The target is a Gfo/Idh/MocA family oxidoreductase from Lactobacillaceae, and the sequence used may be a single domain of it. Its site comprises an exposed β-strand edge, an adjoining hydrophobic surface, and the helices and charged loops around them.

Target sequence: MKKIKIGLIGLGRIGKMHLQNLANLRDLFEVTAICDPYSAELVELAKQFNISYTTKDYRELLKRPDVEAVAIASATNTHAEIIMAAARAKKNIMCEKPIDTDVARIKEVLKVVAITT

Starting minibinder, 83 residues: QSPRLMLFDFDPEENEEYKKNPAKYIEAQAEMIIAFAKKFIADDIKRVAKEKGITEEEMEKELEKKIRKEAKKYLKEYEELNQ

Here is the predicted structure of the unmutated complex.
């Protein structure tokens, strides 16, 4: 069974917990990329977890062919834009709730996901 | 592959049970990630079941058993480190 190649976006406290959980599930997942625009720890986390790619810009992560899925644990106000970009990049998406706090924005996101499926 | 969106609602600071027992927080995150993995690999299940000569349902049960085994092992390791 082939491992799921996953990128992780957002490395605050919750994101670091996801990183550890994914790394502990090594029979199922390979974390190939991590992204955080603000983290001073990004390079050190990549060394610790043997991750070959880091970026401060999620759009660069989404261009990678070795990222099949993304986990989004960044700030809530970034979820909608990242989900839509990931959907257009044809990635499978796992995202912390909520999508957004604005219902109209939530509807926009869900429409984009549906038409890119 | 078509994009799939899975949402999870996981905030230990809003759940008193998780605050009292951080191990439940780790278990909940692991189960959520496992549920995502099962949805993501559905297309692989069809191909692999055909190669093995078993039904898709049988292949799914094999995978679920493996995922549950890994989750139990991970939880035991976490509990030992945080005693």
């Amino acid at each position: 069974m082939k491992k799921i190649k996953i990128g992780l976006i957002g490395l605050g406290r919750i994101g670091k917990m996801h990183l550890q959980n994914l790394a502990n599930l090594r029979d199922l997942f390979e974390v190939t990329a991590i992204c955080d625009p603000y983290s001073a720890e990004l390079v050190e986390l990549a060394k610790q977890f043997n991750i070959s790619y880091t970026t401060k810009d999620y759009r660069e992560l989404l261009k990678r062919p070795d990222v099949e899925a993304v986990a989004i644990a960044s700030a809530t106000n970034t979820h909608a834009e990242i989900i839509m970009a990931a959907a257009r990049a044809k990635k499978n998406i796992m995202c912390e709730k909520p999508i957004d706090t604005d219902v109209a924005r939530i509807k926009e996101v869900l429409k984009v996901v549906a038409i890119t499926t | 592959q078509s994009p799939r969106l899975m949402l999870f609602d996981f905030d230990p600071e809003e759940n008193e049970e998780y605050k009292k027992n951080p191990a439940k927080y780790i278990e909940a995150q692991a189960e959520m990630i496992i549920a995502f993995a099962k949805k993501f690999i559905a297309d692989d299940i069809k191909r692999v079941a055909k190669e093995k000569g078993i039904t898709e349902e049988e292949m799914e049960k094999e995978l679920e058993k493996k995922i549950r085994k890994e989750a139990k092992k991970y939880l035991k390791e976490y509990e030992e480190l945080n005693q």

All structures and binding changes here are computed from predicted interfaces, not measured. Each mutant is made from and compared with the working design, the best so far. Substitutions are always in the binder, and the residues they contact belong to the target.

The first mutant combines L5Y and A37I. In the binder's strand, L5 rests against target I83, I93 and V113, while A37 in helix 2 grazes I4. Predicted affinity falls. No reliable binding mode emerges, perhaps because one or both larger side chains crowd the hydrophobic surface.

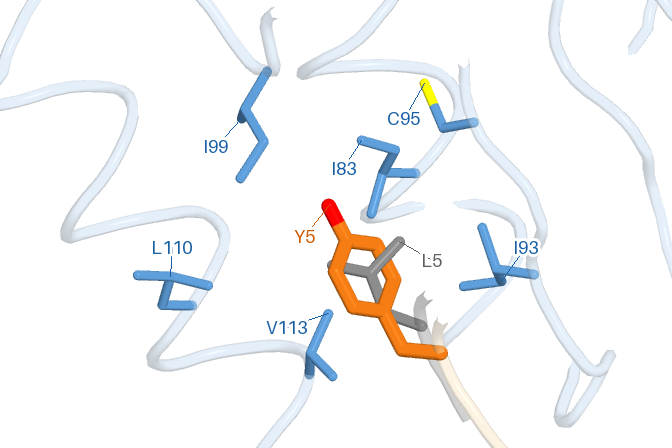
L5Y near target I83, I93 and V113, with the old side chain gray, the new one orange and target residues blue. Each close-up shows one of several predicted models, with close polar atoms joined by dashes; the description keeps to bonds found in a majority of the models.

Next come F10W, F36P and F40W. Loop residue F10 skims target E96; in helix 2, F36 covers A69 and N92–M94, and F40 meets I4, E68 and N92. The set is predicted to be neutral and is not kept. P36 retains only M94, but W40 spreads onto A69, I93 and M94, and W10 reaches M17 and H18, plausibly compensating.

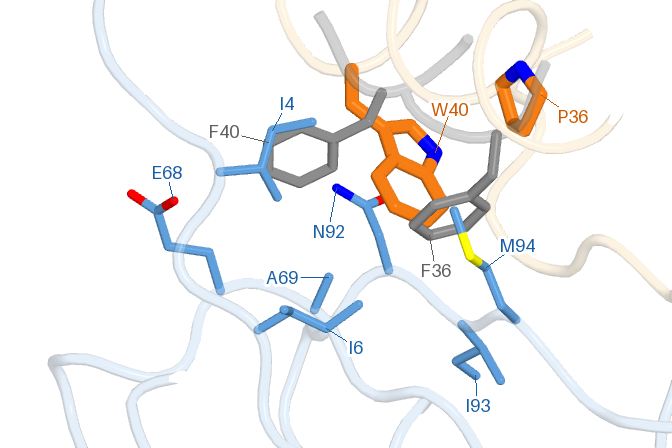
F40W and F36P beside target I4, A69 and N92–M94.

Y25M, Q29I and F40N alter helix 2, where Y25 touches target M17, Q29 hydrogen-bonds to H18, and F40 lies against I4, E68 and N92. This mutant is a poorer predicted binder and cannot be placed with confidence. Lost aromatic packing or the missing hydrogen bond could be responsible.

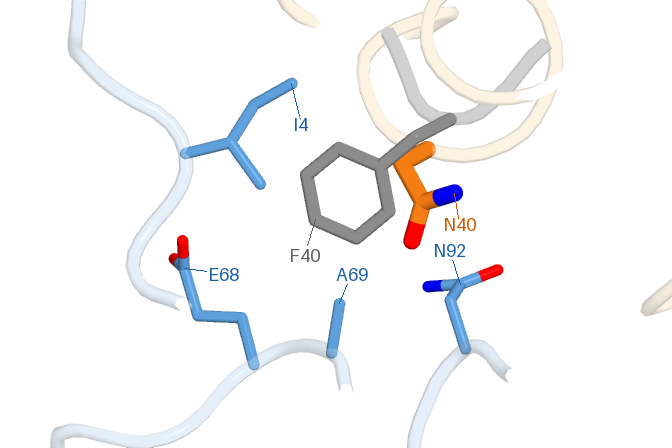
F40N, overlaid on the earlier design's pose, near target I4, E68 and N92.

Q29D changes the partner of target H18, and E70Y replaces a helix 3 carboxylate lying against target D27. Predicted affinity rises, and both substitutions enter the working design. D29 hydrogen-bonds to H18 and N21, and Y70 leans on N24. Relief of charge repulsion and the added hydrogen bond are both plausible causes.

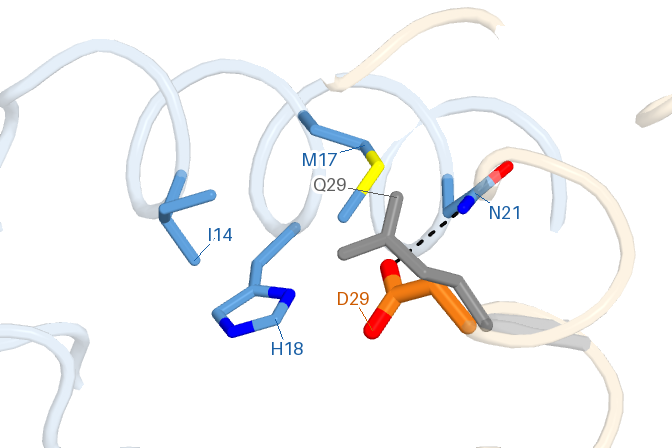
Q29D with target I14, M17, H18 and N21.

M6V, P22Q and I41Q follow. The M6 backbone pairs with target I93 and C95; in helix 2, P22 brushes R13 and M17, and I41 contacts I4. The calculation favors this mutant, which is carried forward. V6 and Q22 behave much as their predecessors did, whereas Q41 keeps I4, adds M1 and hydrogen-bonds to the K2 and L28 backbones. That polar anchoring probably contributes, although it is not tested alone.

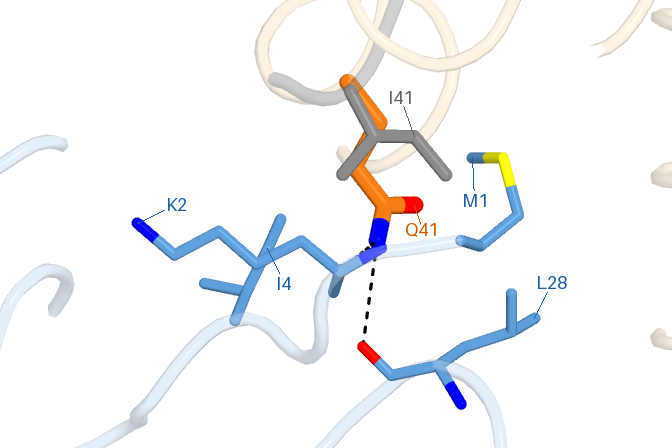
I41Q among target M1, K2, I4 and L28.

D9V, D29Q and Q41G replace, respectively, a loop residue salt-bridged to target K97, the partner of H18 and N21, and the amide bonded to K2 and L28. Predicted affinity falls sharply, with no credible complex. Valine cannot form the salt bridge, and glycine gives up the anchor and may loosen the helix.

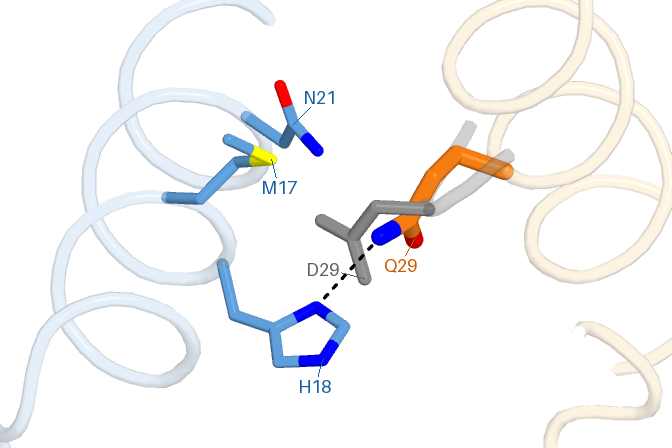
D29Q facing target M17, H18 and N21.

In the M32K, F40T and K66N mutant, the outgoing M32 and F40 touch target M94 and N92, respectively, and K66 in helix 3 forms a salt bridge with D27. The combination is predicted to be strongly deleterious. Its placement is uncertain, but a charge beside M94, a lost ring and a lost ion pair are all possible costs.

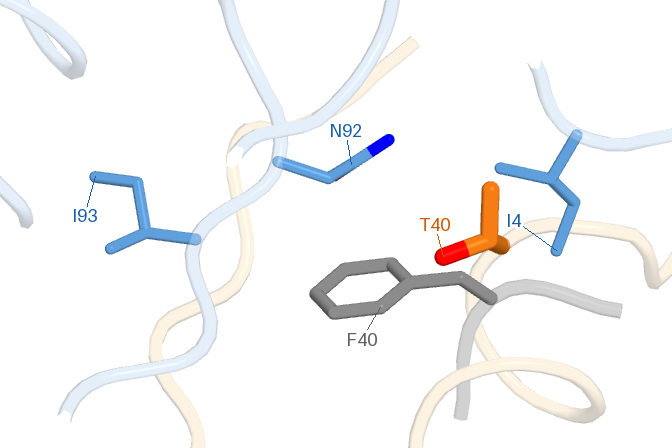
F40T near target I4, N92 and I93.

F10M and N15I accompany the reversion Q22P. F10 contacts target E96, N15 in helix 1 has no stable partner, and Q22 scarcely reaches R13 and M17. Predicted affinity rises markedly, making this the working design. P22 now settles against R13 and M17, and binder Y78 also meets M17; M10 keeps E96, while I15 still lacks a partner. Proline may steady the start of helix 2, but its share of the gain is unresolved.

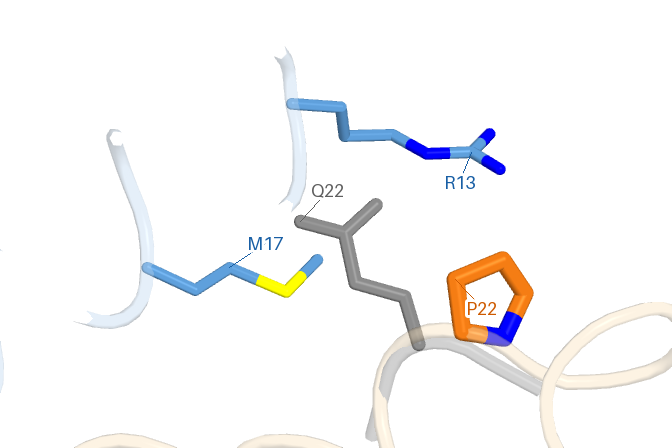
Q22P beside target R13 and M17.

A30N and R47W enlarge helix 2 residues with only glancing contacts, A30 to target N21 and R47 to M1 and K2. The pair is expected to hurt substantially. No dependable pose results, possibly because these positions have little room for bulk.

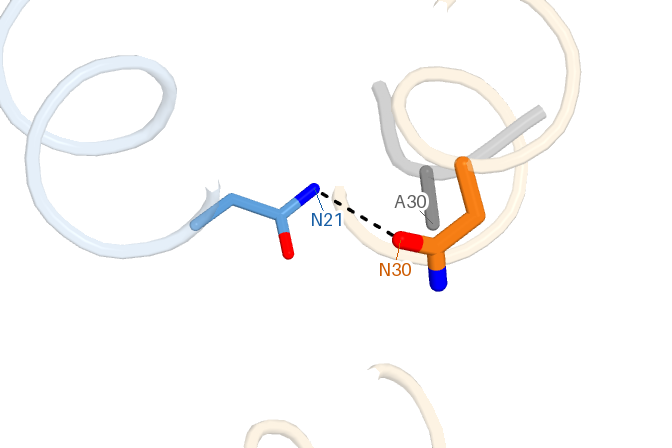
A30N next to target N21.

L7F, M32I and D44V are tried together. Strand residue L7 nestles against target C95, K97 and I99, M32 spans M94 and E96, and D44 touches M1 and bonds to the K2 backbone. The calculation strongly disfavors the mutant and finds no convincing arrangement. The ring may crowd the strand pairing, and valine cannot make aspartate's side-chain hydrogen bond.

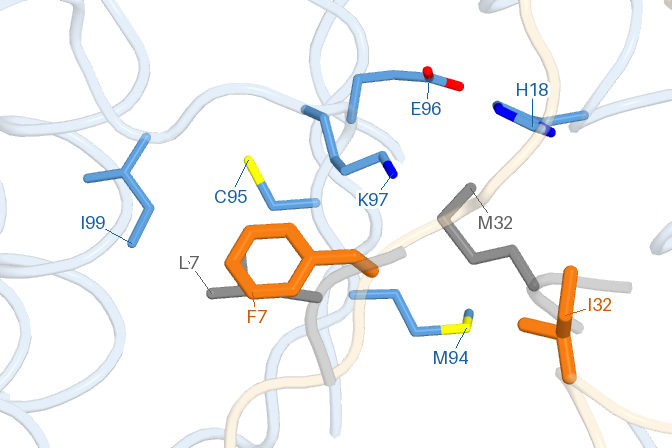
L7F and M32I with target M94–K97 and I99.

P22V, I26W and D44Y run along helix 2, where P22 meets target R13 and M17, I26 meets M17 and N21, and D44 engages M1 and K2. The result is a much poorer predicted binder. Without a reliable structure, crowding near M17 and loss of the K2 bond remain conjectures.

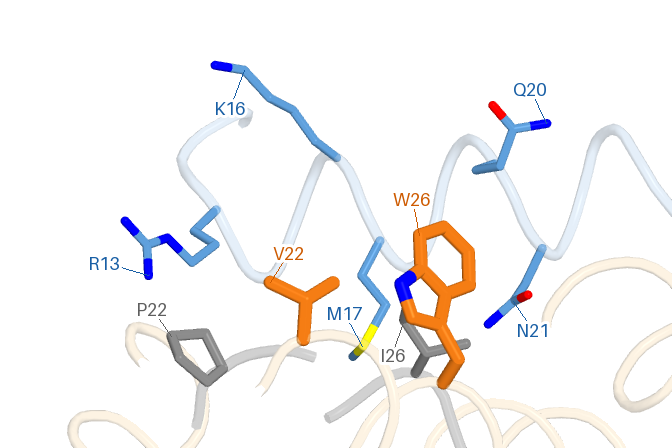
I26W and P22V near target R13, M17 and N21.

L7I, M32I and Q41L change the residue on target C95, K97 and I99, the one on M94 and E96, and the anchor to K2 and L28. Predicted affinity falls steeply. I7 keeps its partners, but I32 loses E96, L41 packs without hydrogen bonds, and binder R4 releases K90 and N92. The lost polar contacts offer a likely explanation.

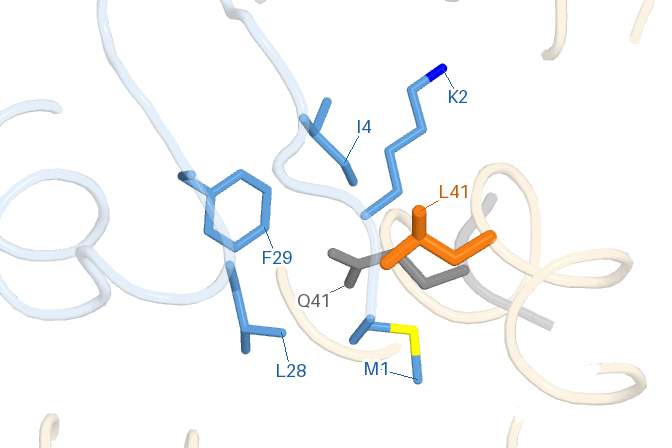
Q41L among target M1, K2, I4 and L28.

Another mutant carries P3T, R4E and Y78I. In the N-terminal loop, P3 grazes target N92 and T117, and R4 hydrogen-bonds to K90, N92 and I93; Y78 in helix 3 touches M17. These changes are predicted to be highly deleterious. T3 finds A87 and E4 keeps backbone pairing with I93, but E4 loses K90 and I78 leaves M17. Removing the like charge near K90 apparently does not repay these losses.

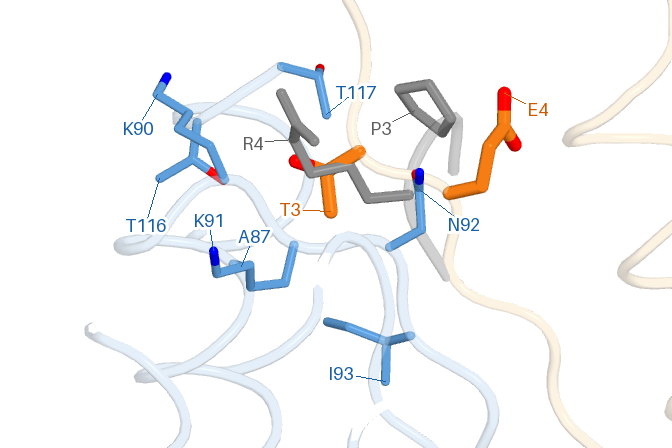
R4E and P3T beside target A87 and K90–I93.

I33M is combined with Q41L and D44E. I33 sits among target H18, N21, L22 and F29, while Q41 and D44 hold the target's N-terminus. The mutant is heavily disfavored by the calculation. M33 trades H18 for L25, E44 preserves its contacts, and L41 retains only I4, suggesting that the lost amide bonds matter, perhaps along with shifted packing.

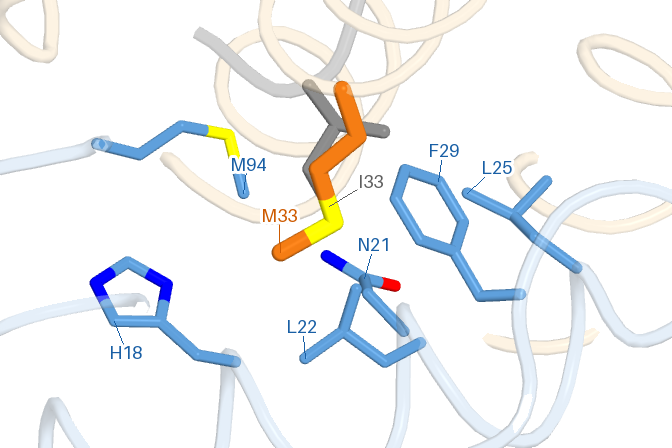
I33M with target H18, L22, L25 and F29.

A23K and I67Y replace an alanine lightly touching target M17 and a helix 3 isoleucine lying on L25 and L28. A large fall in affinity is predicted. K23 has no persistent partner and Y67 keeps only L28, so the ring may fit this leucine patch less well than a compact aliphatic chain.

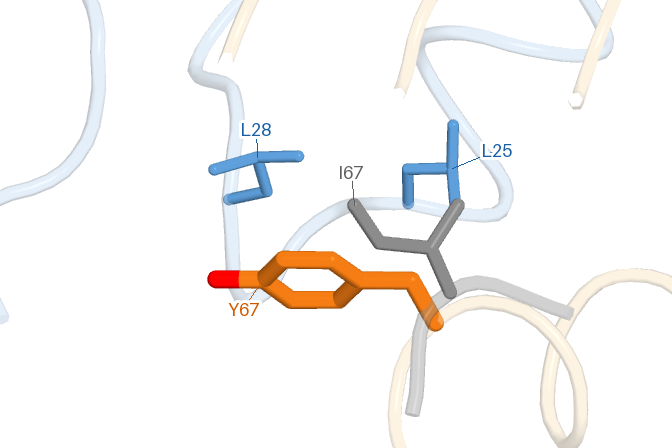
I67Y near target L25 and L28, with the old binder overlaid on the new pose.

M10F, I33K and Q41G affect the contact with target E96, the packing around L22 and F29, and the bonds to K2 and L28. Together they are expected to hurt badly, and no trustworthy complex is obtained. Burying a lysine while deleting the amide anchor is a reasonable explanation.

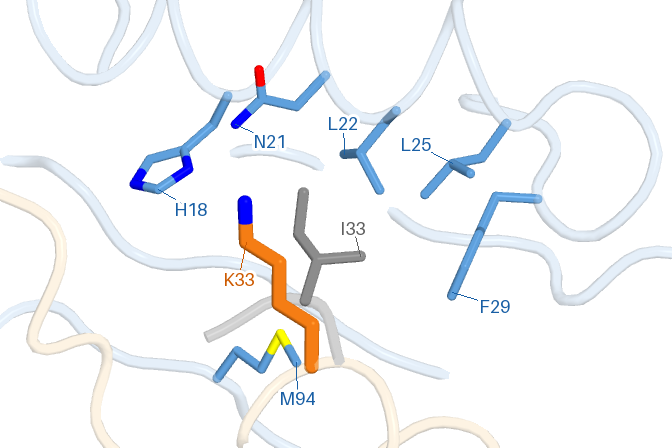
I33K amid target L22, L25, F29 and M94.

D9V and Y25F are paired with Q41L. D9 touches target K97, Y25 lies on I14 and M17 and hydrogen-bonds to E96, and Q41 bridges K2 and L28. Predicted affinity falls. V9 makes backbone bonds to C95 and K97, F25 exchanges E96 for H18, and L41 contacts M1, K2 and I4. These contacts seem not to replace the hydroxyl and amide hydrogen bonds.

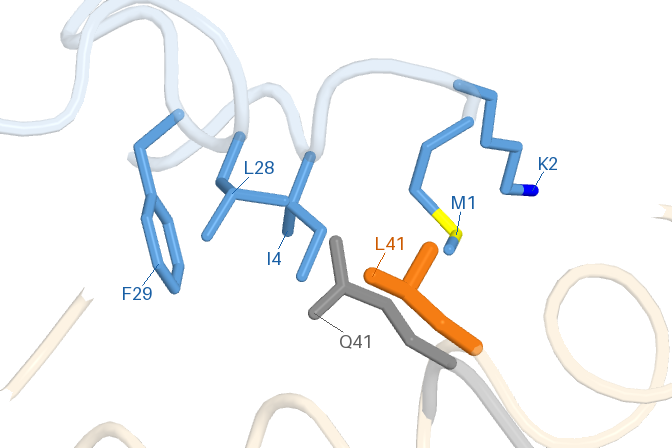
Q41L against target M1, K2, I4 and L28.

D29E, I33R and Q41L alter the partner of target H18 and N21, the residue on L22 and F29, and the K2–L28 bridge. This is a far poorer predicted binder. E29 loses the N21 hydrogen bond, R33 loses H18 and F29, and L41 touches only I4. Charge in a hydrophobic patch probably compounds the missing bonds.

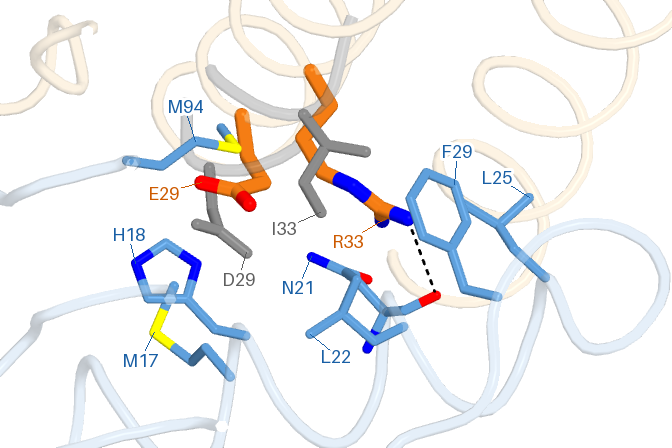
I33R and D29E near target H18, N21, L22 and F29.

M10F and D29Q restore starting residues where M10 touches target E96 and D29 bonds to H18 and N21. Predicted affinity is essentially unchanged, and the working design stands. F10 keeps E96, and Q29 still bonds to H18 and N21. Barring compensation, this suggests that the earlier gains owe more to E70Y and to Q22P or N15I.

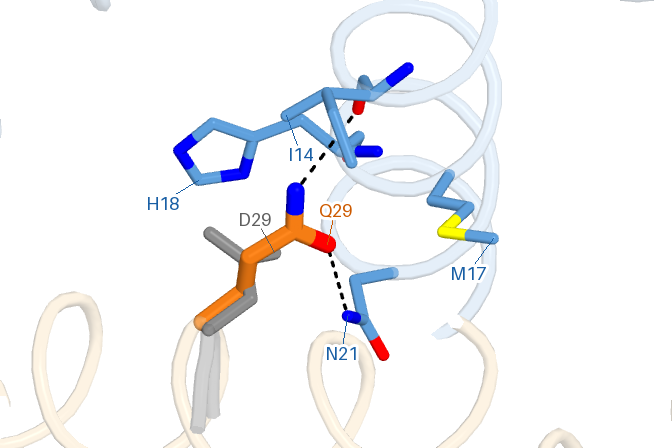
D29Q with target I14, M17, H18 and N21.

The best design overall carries M6V, F10M, N15I, Q29D, I41Q and E70Y. It is a far better predicted binder than the start, with a confidently modelled interface.

Final sequence: QSPRLVLFDMDPEEIEEYKKNPAKYIEADAEMIIAFAKKFQADDIKRVAKEKGITEEEMEKELEKKIRKYAKKYLKEYEELNQ

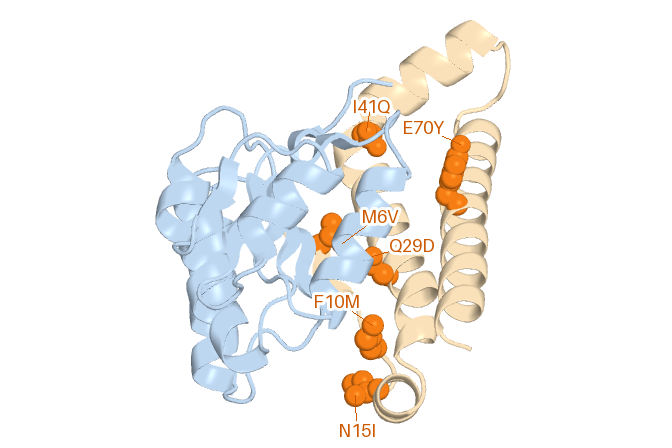
The final complex, with the target pale blue, the binder pale orange and side chains that differ from the start as orange spheres.

Against this target, the predictions favor a binder whose residues 4–8 pair through their backbone with target I93, C95 and K97, with aliphatic L5 and L7 packing alongside and R4 bonding to K90 and N92. Helix 2 supplies hydrophobic M32, I33 and F36 for the surface around target L22, F29 and M94; losing the F36 ring is tolerated in a mutant that also has W10 and W40. Binder P22, Y25, I26 and Y78 surround target M17.

At the margins, the calculation prefers specific polar groups: aspartate or glutamine at binder position 29 for target H18 and N21, glutamine at 41 for the K2 and L28 backbones, and a carboxylate at 44 for the K2 backbone. Around target D27, it favors K66, aliphatic I67 and tyrosine rather than glutamate at 70. Disfavored mutants put positive charge at binder positions 32 or 33, aromatic bulk at 5, 7, 26 or 67, small polar residues at 40, or leucine or glycine at 41. Because every mutant combines substitutions, each of these preferences remains an inference.